Scientist: A tryptophan sits on a strand at this site on dTDP-4-dehydrorhamnose 3,5-epimerase, and a 63-residue minibinder is modelled against it.

The target is: MPFTFQPLEIPEVVLVEARTYGDARGFFKETFKRSAFADHGLPTEFVQDNFSRSARGVLRGLHYQLQPRAQGKLVSVSHGAIFDVAVDIRKGSPTFGRWVGVRLDGEEHKMLWVPEGFAHGFAALSDATDVAYKVTREYAPEADRGLRWDDPTLSIDWPIDQPILSEKDRGHPALADAENNFTYGGSEA

The starting binder is: MRVEVSKKGENVVIRLFGPDIVVFFGLNPKTKEGREWLRRVLSAKDEATREEIRRKLEEALSR

Predicted starting complex, target first:
């Protein structure tokens, strides 16, 4: 099995572990395989790949795109470590306004599937932190939205005290004030 | 599995430190929705983990 899939405490958010094949030279792994993802009901059509490098203490997020430009994201770390967070923003969901956060690093070969209807962000935990992610729809600036990282209703337990944020990310509204056109469609959401 | 629970505002944060995964999540235990979600989370855990989460939650709420 080239991958294992583990639903998290919000089960639409899925931890994906890639099997590694190692020897004295290093390792090989598959980082995406269409058939394996299809077999586990995850998306198979990713249309844009992104890469970022962040310094320790950088926080990027929380980001989403409105429908019909909603993005699912497969997030991985190639160097360093992050605390990776998904926030359920599907109105009517049994976990609306709740979040899960998971540590990802380049040594354990785990990735996070963040579905449509979730806001996403991460905090960089290492001096050079390299994050790659695949998305299901291209960047759409007209649909791009965010939530404030420190929304007191969300109460996300970020493992950094004074994050380094872009001006844009500093300016995001709380969930209660944000533009949000996601609705929960039952167990299939 | 090592469990930590702490208050943060009206929520509690539950931190799970497993051998293969470190995952945190937060809920409001005073709401029906928070208690229902906690029940669903606990139903997916083994008995030792459920007992530890409950014990740590009681400790955090008694402070």
């Amino acid at each position: 099995m080239p991958f294992t899939f583990q639903p998290l405490e919000i089960p639409e958010v899925v931890l994906v572990e890639a099997r590694t094949y190692g020897d004295a030279r290093g390792f090989f792994k598959e980082t995406f395989k269409r058939s394996a993802f299809a077999d586990h009901g995850l998306p198979t059509e990713f249309v844009q790949d992104n890469f970022s490098r962040s310094a320790r203490g950088v926080l990027r997020g929380l980001h989403y795109q409105l429908q019909p430009r909603a993005q699912g994201k497969l997030v991985s770390v190639s160097h360093g470590a992050i605390f990776d967070v998904a926030v359920d923003i599907r109105k009517g969901s049994p976990t609306f306004g709740r979040w899960v956060g998971v540590r990802l690093d380049g040594e354990e070969h785990k990735m996070l599937w963040v579905p449509e209807g979730f806001a996403h962000g991460f905090a960089a935990l290492s001096d050079a932190t390299d994050v790659a992610y695949k998305v299901t729809r291209e960047y759409a600036p007209e649909a791009d939205r965010g939530l404030r990282w420190d929304d007191p209703t969300l109460s996300i337990d970020w493992p950094i005290d004074q994050p380094i944020l872009s001006e844009k990310d500093r300016g995001h509204p709380a969930l209660a004030d944000a533009e949000n056109n996601f609705t929960y469609g039952g167990s299939e959401a | 599995m090592r469990v930590e629970v702490s208050k943060k505002g009206e929520n509690v944060v539950i931190r799970l430190f497993g051998p293969d995964i470190v995952v945190f999540f937060g809920l409001n235990p005073k709401t029906k929705e928070g208690r229902e979600w906690l029940r669903r989370v606990l139903s997916a855990k083994d008995e030792a983990t459920r007992e530890e989460i409950r014990r740590k939650l009681e400790e955090a709420l008694s402070r």

How do they meet?

Colleague: The binder's third strand pairs with the target strand carrying that tryptophan, W99, while its first helix lies over the target loop around E9. All structures and binding effects here are computed estimates that experiments would have to confirm. Each step makes swaps in the reference, the best binder so far.

Scientist: What comes of G26->N with N28->A?

Colleague: The pair comes out far behind in the prediction. Both original residues only graze the target's R98, and G26 also brushes W99. The variant has no reliable pose, so the cause is unclear.

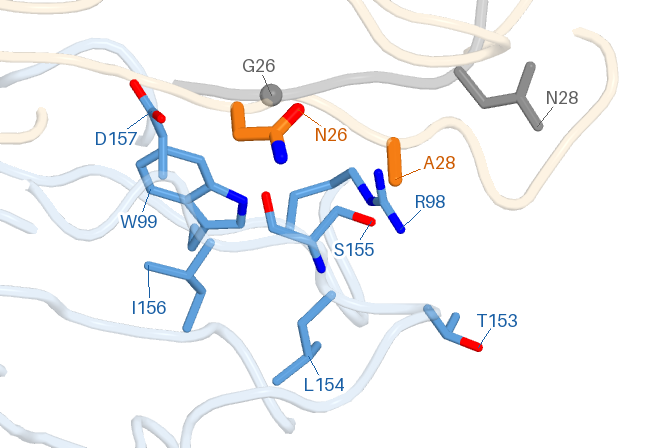
G26->N and N28->A on the earlier pose near target R98 and W99, with old side chains gray, new ones orange and target residues blue. Throughout, dashed lines are the polar contacts of just the one model drawn; the description keeps to bonds found in a majority of the models.

Scientist: And I21->T, G26->N and W37->Q together?

Colleague: Computed binding drops sharply, with no dependable pose. In the reference, I21 rests on the target's L15 and V102, and helix residue W37 covers its E9, I10, T95 and R98. Losing nonpolar surface may hurt, but no swap is isolated.

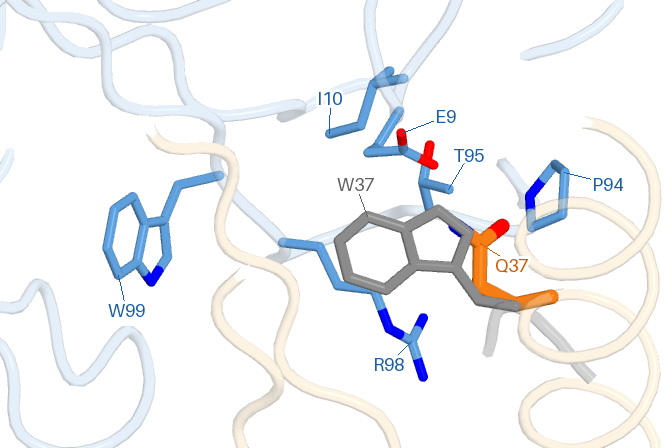
W37->Q near target E9, I10, T95 and R98.

Scientist: On the third strand, what about F24->L with F25->M?

Colleague: That is a poorer predicted binder. L24 keeps the target's F83 and W99 but loses D157, and M25 keeps E9 but loses V100. Binder V22 also drops its backbone bond to target R103. The flat rings may seat this strand better.

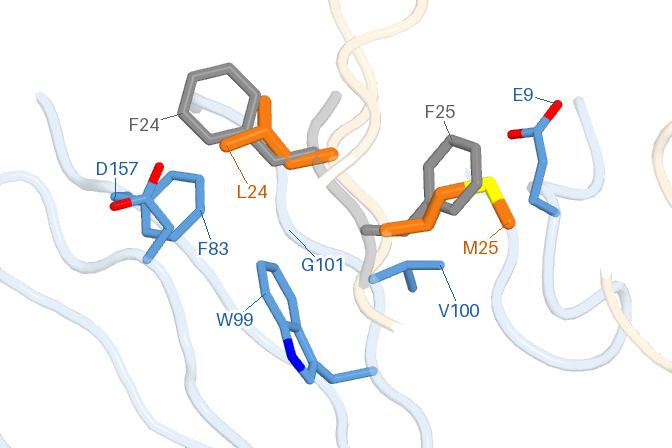
F24->L and F25->M among target E9, F83, W99 and V100.

Scientist: F25->P with K45->Q?

Colleague: It falls far behind in the prediction, and its placement is uncertain. Proline lacks a backbone NH and tends to disrupt strands, while glutamine cannot keep K45's salt bridge to target E9. Either could be responsible.

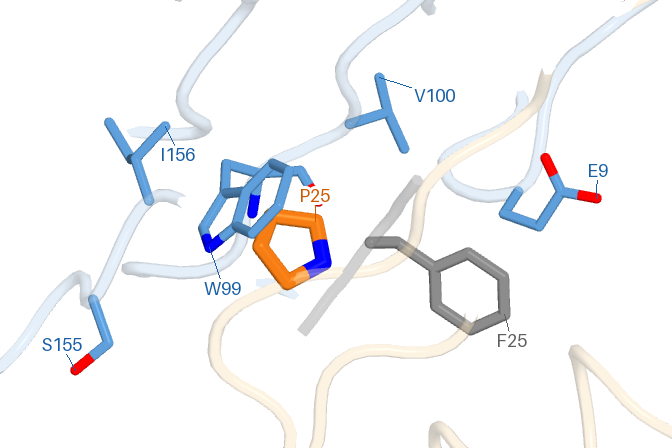
F25->P on the earlier pose, near target E9 and V100.

Scientist: How do I21->L and F25->Y fare?

Colleague: Computed binding goes down steeply, and no convincing pose emerges. Leucine shifts the branch point beside the target's L15 and V102, and tyrosine adds a hydroxyl to the ring against E9 and V100. Even similar side chains may not fit.

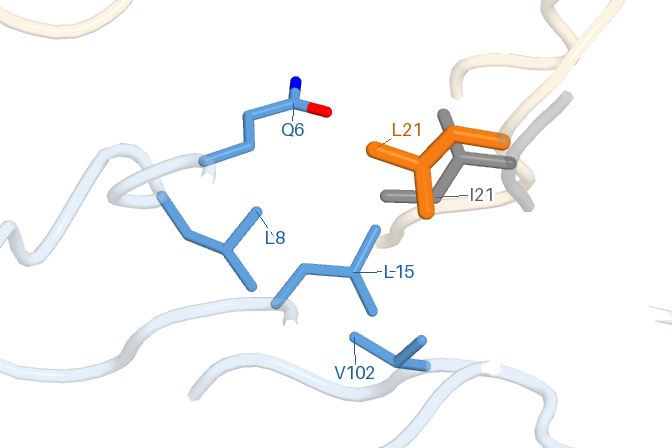
I21->L near target L15 and V102.

Scientist: What does I21->E do alone?

Colleague: It comes out behind in the prediction. Glutamate still touches the target's L15 and hydrogen bonds to Q6, but leaves V102, and binder N11 loses its bond to target R98. A charge probably suits this nonpolar patch poorly.

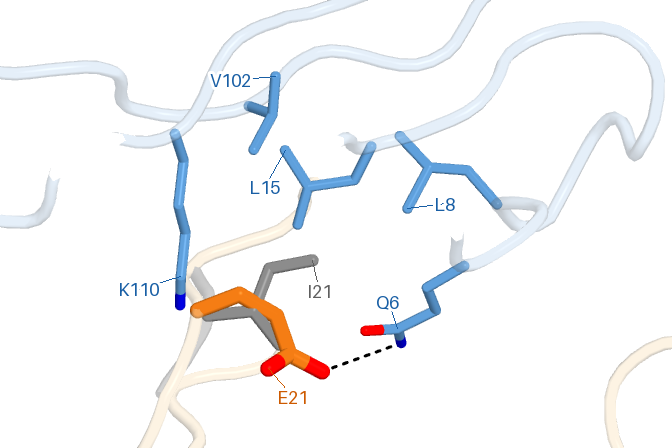
I21->E among target Q6, L15 and V102.

Scientist: Now L16->V, I21->L and F24->V?

Colleague: They make a much poorer predicted binder. V16 gives up a faint touch on target E9, L21 keeps its neighbors and adds K110, and V24 no longer reaches D157. Binder N11 loses bonds to target R98 and T153, so perhaps the adjoining strand shifts.

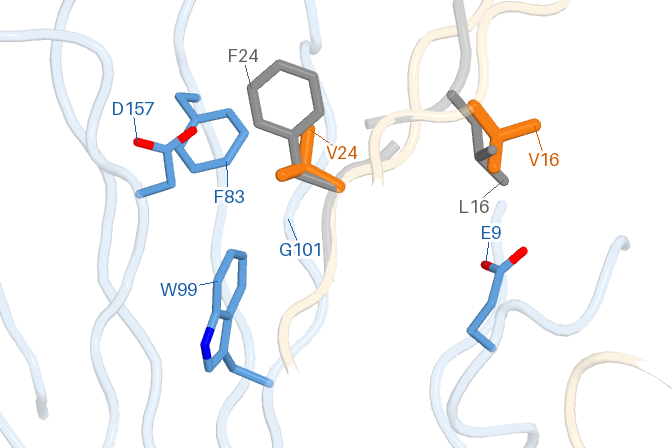
F24->V and L16->V near target E9, F83, W99 and D157.

Scientist: What about L16->I, V23->T and F25->Y?

Colleague: Computed binding goes far down, without a trustworthy pose. All three original residues meet target E9, though L16 only just. Tyrosine at 25 now features in two large losses, which is suggestive without isolating it.

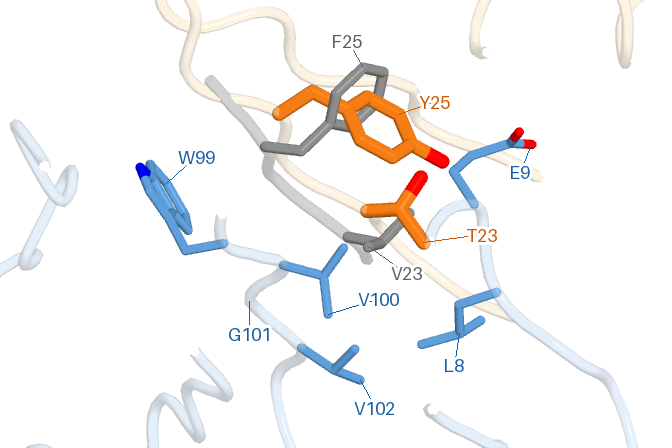
F25->Y and V23->T near target E9, V100 and V102.

Scientist: In the helix, W37->F by itself?

Colleague: It comes out ahead in the prediction and becomes the reference. Phenylalanine gives up tryptophan's hydrogen bond to the backbone of target E9, yet still lies against E9, I10, T95 and R98. That bond appears dispensable, and the smaller ring may fit more comfortably.

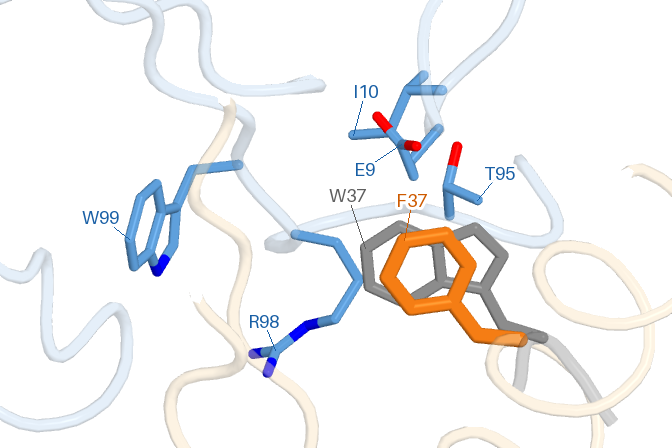
W37->F against target E9, I10, T95 and R98.

Scientist: From there, F24->L, F25->L and K45->Y?

Colleague: The prediction puts that far behind, with no settled pose. It removes the rings facing the target's F83, W99 and E9, along with the salt bridge to E9. Their separate costs remain unknown.

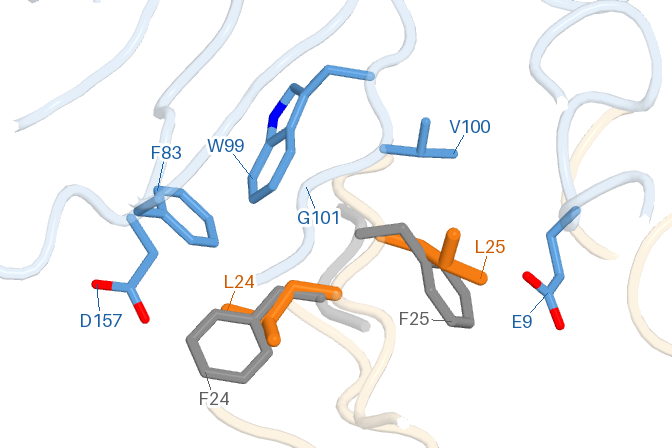
F24->L and F25->L near target E9, F83, W99 and V100.

Scientist: And R40->H, further along the helix?

Colleague: Computed binding goes down. Arginine only skims the target's P11, P94 and T95, whereas histidine sits against P11. The contacts don't explain the loss.

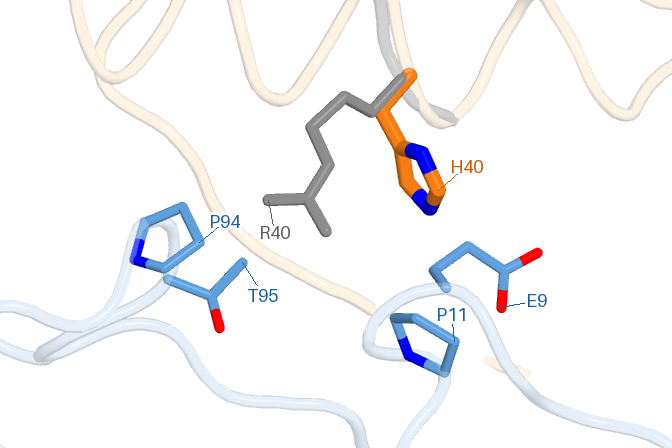
R40->H near target P11, P94 and T95.

Scientist: What happens with G26->N and F37->Q?

Colleague: It is a far poorer predicted binder, with no reliable placement. Glutamine replaces the ring covering the target's I10 and its neighbors, plausibly a costly trade. But both designs with Q37 also carry N26, so the blame stays open.

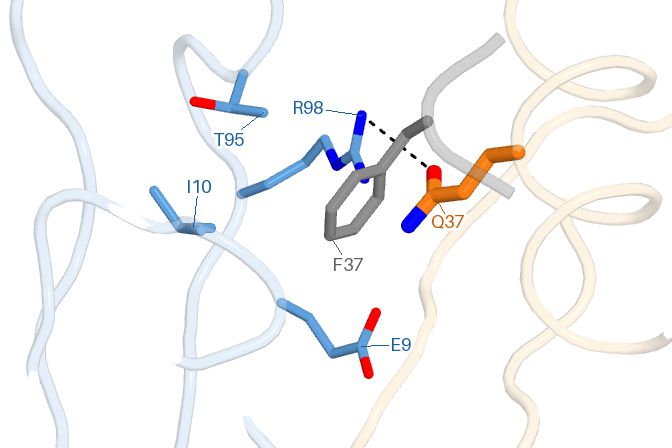
F37->Q near target E9, I10, T95 and R98.

Scientist: And G26->N with A44->R?

Colleague: Computed binding goes up, and this is the new reference. Where glycine hardly met the target, N26 lies against W99 and hydrogen bonds to it and to the L154 backbone. R44 reaches the backbone of target P7 and L8, where alanine had no lasting contact. Either swap may drive the gain. Asparagine evidently can fit, so its earlier partners may explain those losses.

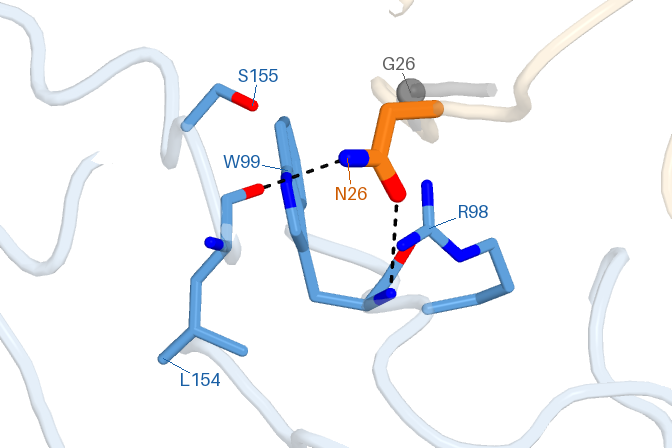
G26->N beside target R98, W99 and L154.

Scientist: What about I21->T, V22->D and R63->Q?

Colleague: The trio comes out ahead in the prediction and becomes the reference. T21 keeps the target's L15 and trades V102 for a hydrogen bond to K110. D22 loses the backbone bond to R103, and position 63 stays clear of the target. Binder L16 and V23 settle against target E9 and L8 respectively, while F24 leaves D157. A subtle reseating may help, but no single swap earns the credit.

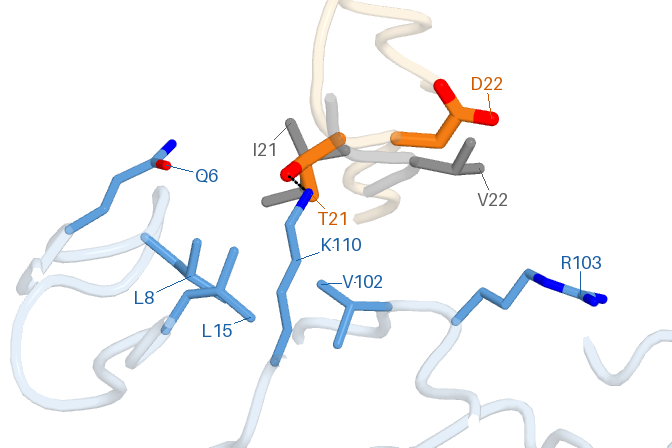
I21->T and V22->D near target L15, R103 and K110.

Scientist: F24->S with N26->E?

Colleague: Computed binding falls heavily, and the pose becomes uncertain. Serine is too small to replace the ring on the target's F83 and W99. Glutamate cannot donate hydrogen bonds as asparagine's amide does. Both changes probably disturb the region around W99.

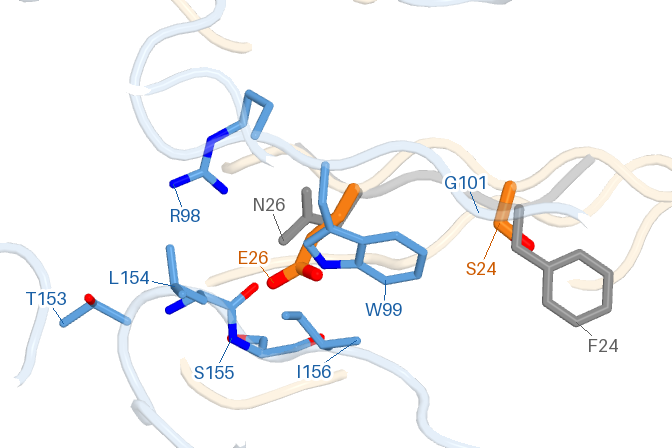
N26->E and F24->S on the earlier pose, near target W99, G101 and L154.

Scientist: And D20->A, F24->M and L27->E?

Colleague: That comes out far behind in the prediction. A20 retains the backbone bond to target K110, M24 keeps F83 and W99 and adds D157, and E27 still only grazes R98. However, binder N11 loses its bond to R98, and R15 loses its salt bridge to D157, although K8 gains one. Those shifts may matter, but the cause is unresolved.

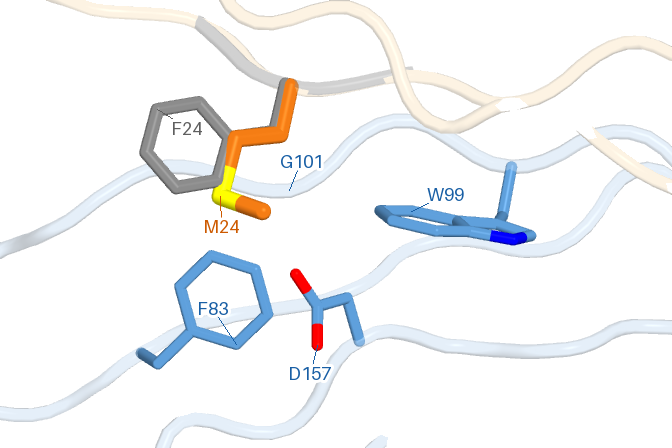
F24->M among target F83, W99, G101 and D157.

Scientist: Which design stands best overall?

Colleague: The one carrying W37->F, G26->N, A44->R, I21->T, V22->D and R63->Q. It is a far better predicted binder than the start, with a confidently modelled interface in which R44 now bonds to the backbone of target E9.

Its sequence is: MRVEVSKKGENVVIRLFGPDTDVFFNLNPKTKEGREFLRRVLSRKDEATREEIRRKLEEALSQ

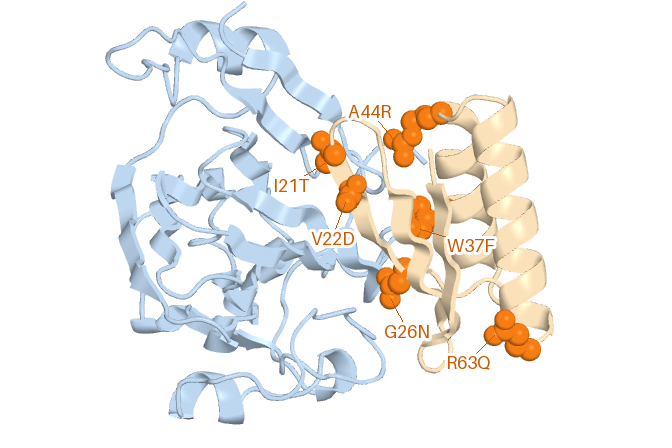
The final complex, with the target pale blue, the binder pale orange and side chains that differ from the start as orange spheres.

Scientist: So what does this target want from a binder?

Colleague: The predictions favor a strand paired with target G101, carrying phenylalanine at 24 against F83 and W99, and at 25 against E9 and V100. Every design replacing either ring falls behind, though always with other swaps present. In the helix, they favor phenylalanine over tryptophan at 37.

Polar contacts surround those rings. The binder's N26 bonds to target W99 and L154, N11 to R98, and the long, basic R44 to the E9 loop. Binder R15 and K45 pair with the target's acidic D157 and E9. Position 21 accommodates isoleucine or threonine beside target L15.

The predictions argue against glutamate at 21 and histidine at 40. Less certainly, they disfavor glutamine at 37, proline or tyrosine at 25, glutamate at 26 and removing the charge at 45.